Biochemist: An arginine in a loop of the target sits where both antibody chains meet, held by its charged tip and its backbone. The target is bacterial 2,3,4,5-tetrahydropyridine-2,6-dicarboxylate N-succinyltransferase, or possibly one domain of it: MVREDFNKAGFRYVPNAVIRKSAFVAKNAVVMPSFINIGAYVDEGTMVDTWATVGSCAQIGKNVHLSGGVGIGGVLEPLQASPTIIEDNCFIGARSEIVEGVIVEQNSVISMGVYMVKVRGYMIEKKMR

The starting binder is an antibody Fv: VH: EVQLVESGGGLVQPGGSLRLSCAASGFTDDYYSMHWVRQAPGKGLEWIGEIDVDKGITNVHEKFKDRFTISVDKAKNSAYLQMNSLRAEDTAVYYCTREDLNDVFQFGLDVWGQGTLVTVSS VL: DIQLTQSPSSLSASVGDRVTITCRASESVSLNGIQLLQWYQQKPGKAPKLLIYAASILESGVPSRFSGSGSGTDFTLTISSLQPEDFATYYCQQAKSYITFGQGTKLEIK

Computed backbone of the complex, before any changes:
Amino acid sequence: MVREDFNKAGFRYVPNAVIRKSAFVAKNAVVMPSFINIGAYVDEGTMVDTWATVGSCAQIGKNVHLSGGVGIGGVLEPLQASPTIIEDNCFIGARSEIVEGVIVEQNSVISMGVYMVKVRGYMIEKKMR
Amino acid sequence: EVQLVESGGGLVQPGGSLRLSCAASGFTDDYYSMHWVRQAPGKGLEWIGEIDVDKGITNVHEKFKDRFTISVDKAKNSAYLQMNSLRAEDTAVYYCTREDLNDVFQFGLDVWGQGTLVTVSS
Amino acid sequence: DIQLTQSPSSLSASVGDRVTITCRASESVSLNGIQLLQWYQQKPGKAPKLLIYAASILESGVPSRFSGSGSGTDFTLTISSLQPEDFATYYCQQAKSYITFGQGTKLEIK
């Protein structure tokens, strides 16, 4: 992804943003220096802030804010795992990790520095050290 | 010196109800889940369910959902197990135990109470 | 529910022996590279005590003669040099699904 592609892509990005070729980024999204992996989907108006990572096949809704250093889990192993989904209008606080297969429901505000995981059939939020 | 103390056990007739209490002391925050685990005499350990103390969200094993309810009273630093429609097979020592949520690698039960005995008998 | 099967169900050993207890899960207890598998010690009349979490991490205050290993479905608890105070029943436990415990392994000191 080069600066010349920016004007044709319909979204904004800055140097050192990496978007894998099979990833989709919708119009009016903003992509800071960050990484968006294969099969990921980033919907309209979403902000992918500095050093955020959007894992493989992760589905990011409209008007989401992925704060700096946020990690969104991918689906590399096992392949049968459900994709990570961040629904519309969520705010994910800086340096938080949303583990593979987690669904963050629309309009959620996730604190900074947390680790969200689904175990035992429900969501657990752990603090990262 | 984190401590958990169960109370409320005793003798109850089949079909009866009982509420167990788990008093927590020495905890510095609300970032933990409280679990209930029982052990029938001479038997192994059986998990009943949990409650996220901060959020109040419960997760009870399907086997117990229709008869057992877990709750918390943050003002008293206490969790509760409400048991209804008790049967002889519910006779066991009941433990409350903690899962610390301050460590991303820690999914174990690191603090246990001494247990409270529930006997269901005619 | 994920079933945990321990082997052996009981054993006798002498002070100083190396003891190995295994735990086999009916399906993987791994989540994102973290093994959601714990080991507990329980002495008669007492509550269980956490020994090891995440398959191999020693809980604070637990003697270094205890160690754990394994991943996925197959796990091992090892006591490198058995001491008299290690007479107890040992349980494995998984936290990936509704929590389950192994049936226990009773360790008797000769």

How does it sit on the site?

Structural biologist: All the structures and binding outcomes here are computer predictions, with nothing measured. Numbering is sequential along each chain rather than by an antibody scheme; binder residues carry VH or VL, and the rest are the target's. That arginine, R120, forms salt bridges with VH E50 and VH E99. CDR-H2 covers Y122, CDR-H3 runs along K126 and K127, and CDR-L1 meets V99 and V117.

Biochemist: What happens with VH L101F and VL N32D?

Structural biologist: The mutant ranks higher and becomes the running best. VH F101 keeps the leucine's contact with K126 and its backbone hydrogen bond to K127, and the larger ring also reaches I124. In CDR-L1, VL D32 stays against V99 and gains a hydrogen bond to Y115, though it lies near the similarly charged E100. Either gain could explain the result.

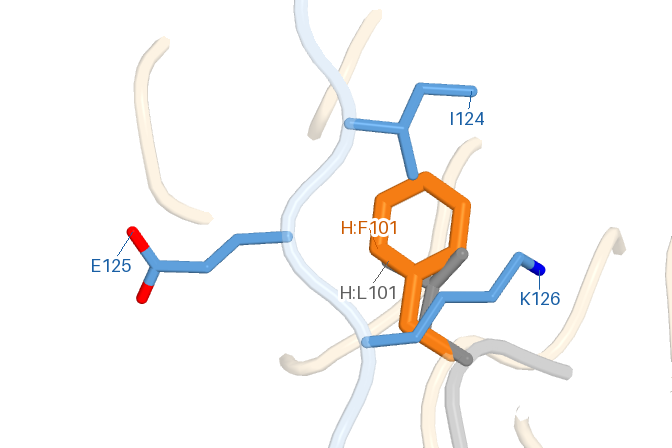
VH L101F is shown beside I124, E125 and K126, with the old side chain gray, the new one orange and target residues blue. In every panel, a dashed line is a polar contact in that particular model; the text goes by what most predictions agree on, which may be fewer bonds.

Biochemist: And adding VH Y31S, VH Q106N, VL K96L and VL S97G?

Structural biologist: Predicted binding is improved, so all four carry forward. In CDR-H1, the small VH S31 hydrogen-bonds to K127, where tyrosine only rested against it. VH N106 and VL L96 preserve backbone bonds to K126 and R120 respectively, and VL G97, like the serine, only grazes R120. Elsewhere, VH F107 reaches I124 and the VH D103 backbone bonds to K126. No single mutation can take the credit.

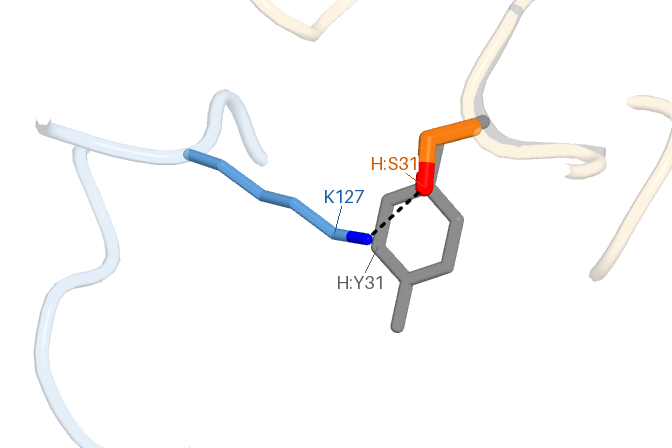
VH Y31S is shown with the target's K127.

Biochemist: How about VH N102P with VL L31I?

Structural biologist: That pair ranks far lower and is dropped. VH P102 trades side-by-side contact with R129 for a backbone hydrogen bond, and VL I31 touches V99 as well as V117. Despite other small gains, the new bonds from VH S31 and VH D103 disappear, as does the contact of VH F107 with I124. Proline restricts the backbone and may reshape CDR-H3.

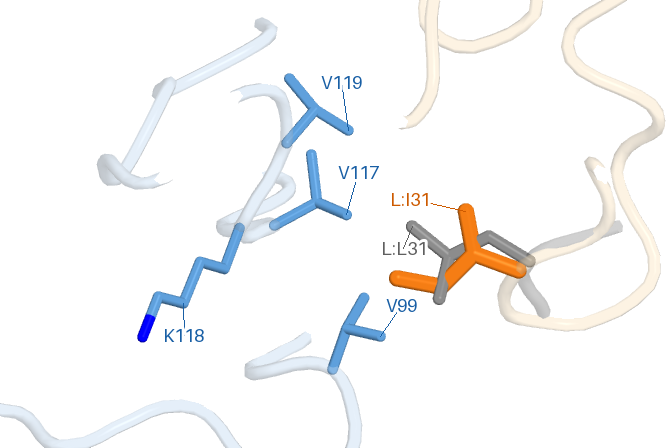
VL L31I is shown among V99, V117, K118 and V119.

Biochemist: What do H35Y, E50F, N106Q and F107S do, all in VH?

Structural biologist: They are expected to hurt badly, and the running best stands. The mutant has no reliable placement, so I can only reason from the old contacts. Phenylalanine cannot reproduce the salt bridge from VH E50 to R120 or its hydrogen bond to Y122. Serine lacks the ring that VH F107 lays against V117, I124 and K126.

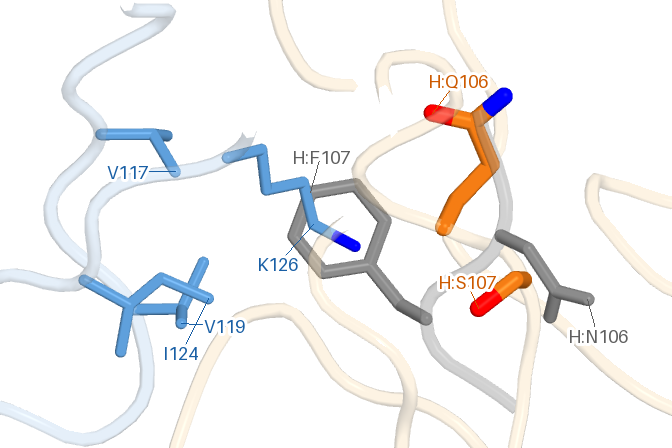
VH F107S and VH N106Q are overlaid on the earlier design's pose, near V117, V119, I124 and K126.

Biochemist: Suppose VH F101L, VL D32N and VL L96K restore those starting residues?

Structural biologist: Predicted binding is sharply reduced, so the reversions are not kept. VH L101 falls short of I124, and VL N32 loses the bond to Y115, while VL K96 retains its backbone bond to R120. This mirrors the first mutant, still without separating the ring from the aspartate.

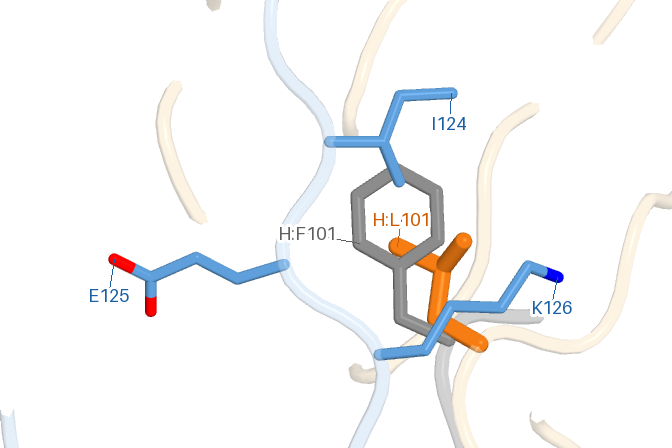
VH F101L is shown next to I124, E125 and K126.

Biochemist: What about VH N102P, VH V104I, VH F107L and VL A95I?

Structural biologist: This mutant ranks far below the running best and is set aside. Its binding geometry is uncertain. Beforehand, VH V104 lies against Y115 and M128, and the VL A95 backbone bonds to R120, so bulkier residues might crowd either spot. The proline or the missing aromatic ring could equally be responsible.

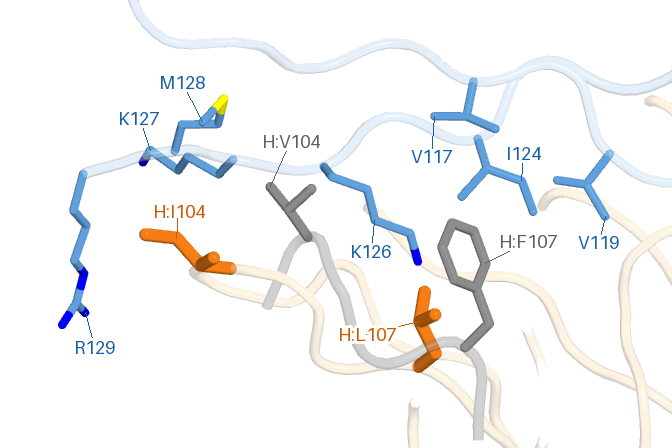
VH V104I and VH F107L are shown with V117, V119, I124 and K126 through R129.

Biochemist: And VH E50D, VH F101W, VL Y98D and VL I99W?

Structural biologist: Predicted binding is greatly reduced, with no dependable pose, and none is retained. In the running best, VH E50, VL Y98 and VL I99 all meet R120. Shortening the acid, removing the tyrosine ring and inserting tryptophan plausibly disrupts that enclosure. VH W101 may also be too large beside I124 and K126.

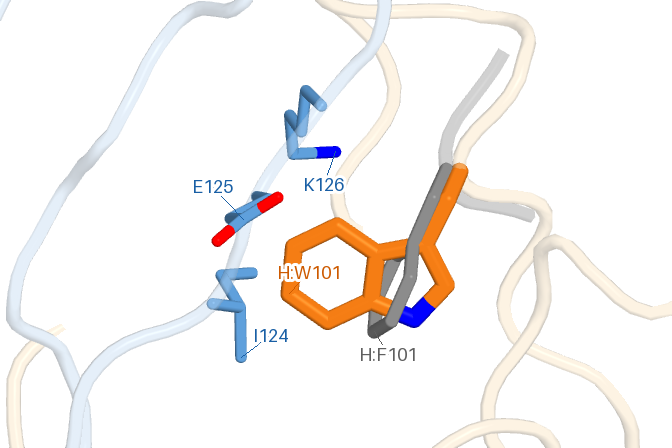
VH F101W is laid onto the earlier design's pose beside I124, E125 and K126.

Biochemist: How does VH I57T with VH F107Y fare?

Structural biologist: It ranks much lower, leaving the running best in place. No trustworthy complex emerges, but both mutations put a hydroxyl into a largely nonpolar contact: VH I57 against Y122, and VH F107 against V117, I124 and K126. Burying a hydroxyl without a partner is costly, which may be the trouble.

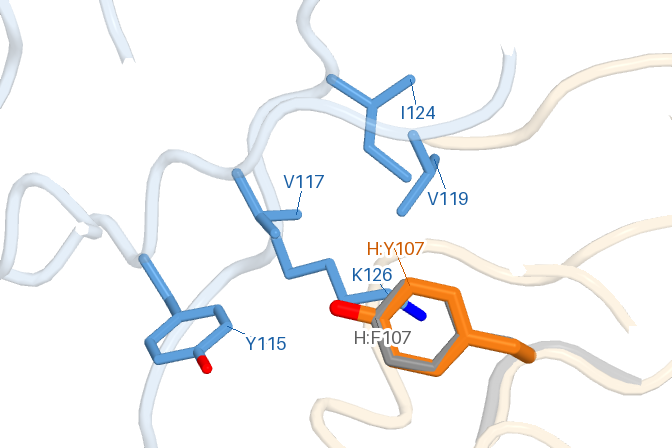
VH F107Y is superimposed on the earlier design's pose among Y115, V117, V119, I124 and K126.

Biochemist: What comes of VH D52I, VH V104Q and VL L36F?

Structural biologist: Together they are expected to help, and this becomes the running best. VH I52 lies against Y122, where the aspartate had no consistent contact. VH Q104 keeps the valine's contacts with Y115 and M128 and adds a hydrogen bond to the R129 backbone. VL F36 settles onto V119, which leucine only brushed. Nearby contacts shift too, with VH D103 meeting R129 and VL L31 leaving V117. Fuller nonpolar coverage and the new bond may both contribute.

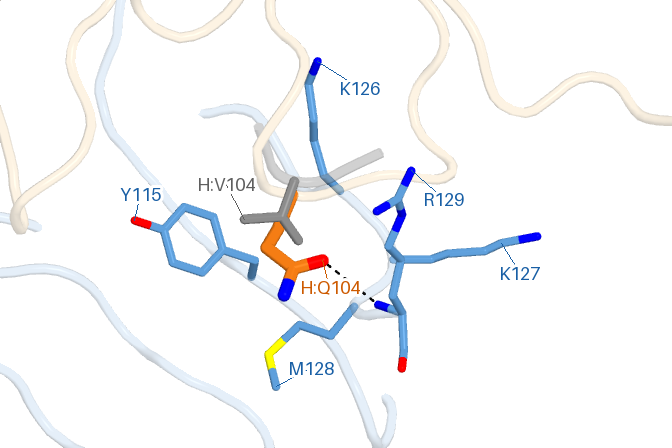
VH V104Q is shown with Y115, K126, K127, M128 and R129.

Biochemist: From there, what about VH I52L, VH D103Y and VL D32H?

Structural biologist: The mutant ranks far lower and is discarded. VH L52 reaches I124 as well as Y122, and some contacts appear elsewhere. But VH Y103 loses the aspartate's salt bridge to R129, and VL H32 loses the hydrogen bond to Y115. Both still touch the target, suggesting that contact alone cannot replace those polar pairings.

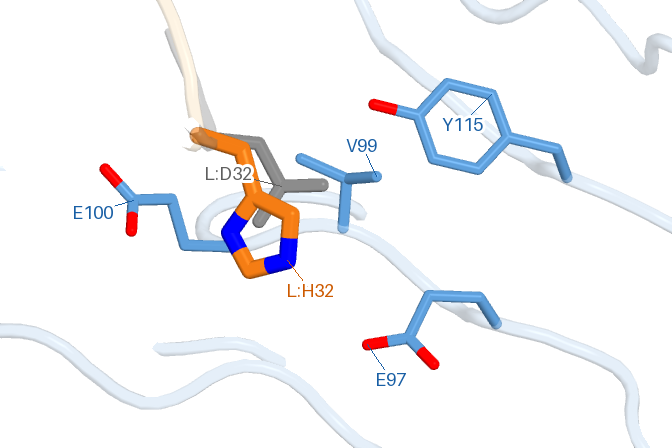
VL D32H is shown near E97, V99, E100 and Y115.

Biochemist: And going back with VH Q104V, VL D32N and VL G97S?

Structural biologist: That is expected to hurt a great deal, so the running best holds. The pose is unresolved, but valine has no side-chain group to bond with the R129 backbone, and VL N32 lacked the Y115 bond in earlier structures. VL G97 hardly meets R120, so contacts say little about its part.

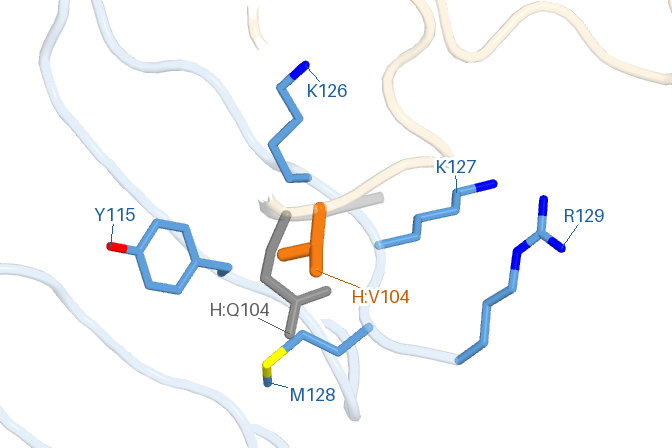
VH Q104V is shown alongside Y115 and K126 through R129.

Biochemist: What is the effect of VH I57K with VL L31I?

Structural biologist: Predicted binding is reduced, and neither is kept. VH K57 still rests on Y122. VL I31 keeps the leucine's contact with E100 but loses V99, and neighbouring VL D32 lets go of both V99 and Y115. The branched isoleucine may displace CDR-L1, outweighing new VH bonds to K127.

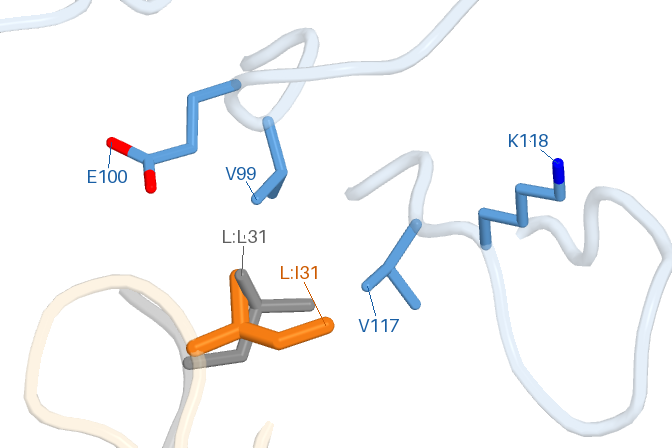
VL L31I is shown beside V99, E100, V117 and K118.

Biochemist: How about VH S31Y, VL L31F, VL F36Y and VL Y98L?

Structural biologist: They rank lower and are left behind. VH Y31 exchanges the serine's hydrogen bond to K127 for one to the E125 backbone and leans on K126 and K127. VL F31 adds V117, while VL Y36 and VL L98 stay on V119 and R120 respectively. Packing is lost between VH F107 and I124 and between VH E99 and K126, but with gains too, the contacts give no clear cause.

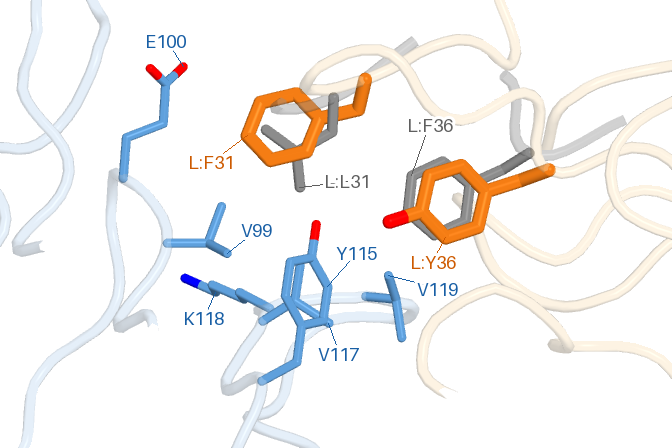
VL L31F and VL F36Y are shown with V99, E100, Y115, V117, K118 and V119.

Biochemist: And VH I57K paired with VH T58D?

Structural biologist: Predicted binding is essentially unchanged, so the running best stays. VH K57 lies against Y122 as isoleucine does, probably through its hydrocarbon stem. VH D58 just skims Y122, where threonine had no stable contact. This points to VL L31I as the likelier problem in the earlier pairing, unless the aspartate compensates here.

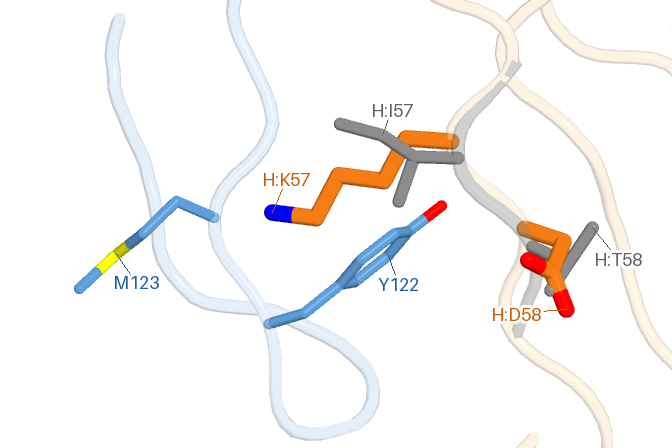
VH I57K and VH T58D are shown next to Y122 and M123.

Biochemist: Which design is best overall?

Structural biologist: The one with Y31S, D52I, L101F, V104Q and Q106N in VH, and N32D, L36F, K96L and S97G in VL. It ranks far higher than the start, with a confidently predicted interface: VH: EVQLVESGGGLVQPGGSLRLSCAASGFTDDSYSMHWVRQAPGKGLEWIGEIIVDKGITNVHEKFKDRFTISVDKAKNSAYLQMNSLRAEDTAVYYCTREDFNDQFNFGLDVWGQGTLVTVSS VL: DIQLTQSPSSLSASVGDRVTITCRASESVSLDGIQFLQWYQQKPGKAPKLLIYAASILESGVPSRFSGSGSGTDFTLTISSLQPEDFATYYCQQALGYITFGQGTKLEIK

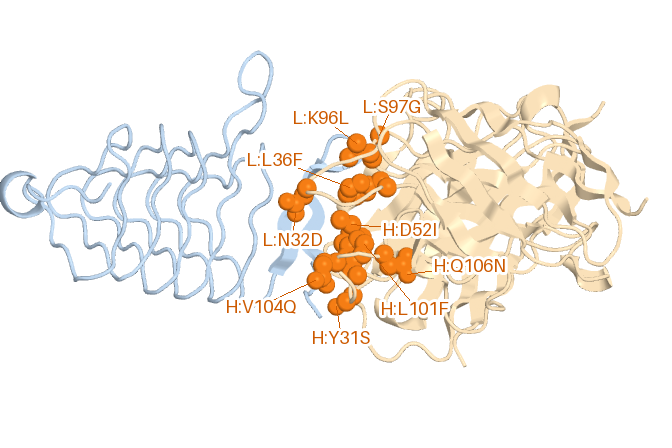
The whole final complex is shown with the target pale blue, the binder pale orange and side chains that differ from the start as orange spheres.

Biochemist: So what does this target want from a binder?

Structural biologist: The predictions favor acids facing its basic residues: VH E50 and VH E99 at R120, VH E99 also at K126, and VH D103 at R129. Over the strands they favor nonpolar cover, with phenylalanine at VH 101, VH 107 and VL 36, and isoleucine at VH 52. Around that, they prefer hydrogen bonds from VH S31 to K127, VH Q104 to the R129 backbone and VL D32 to Y115. VH 57 appears to accept isoleucine or lysine.

They disfavor mutants that disturb the side chains enclosing R120, replace VH F107 or VL D32, or put proline at VH 102 or isoleucine at VL 31. Since the mutations come in groups, each single-position preference remains an inference.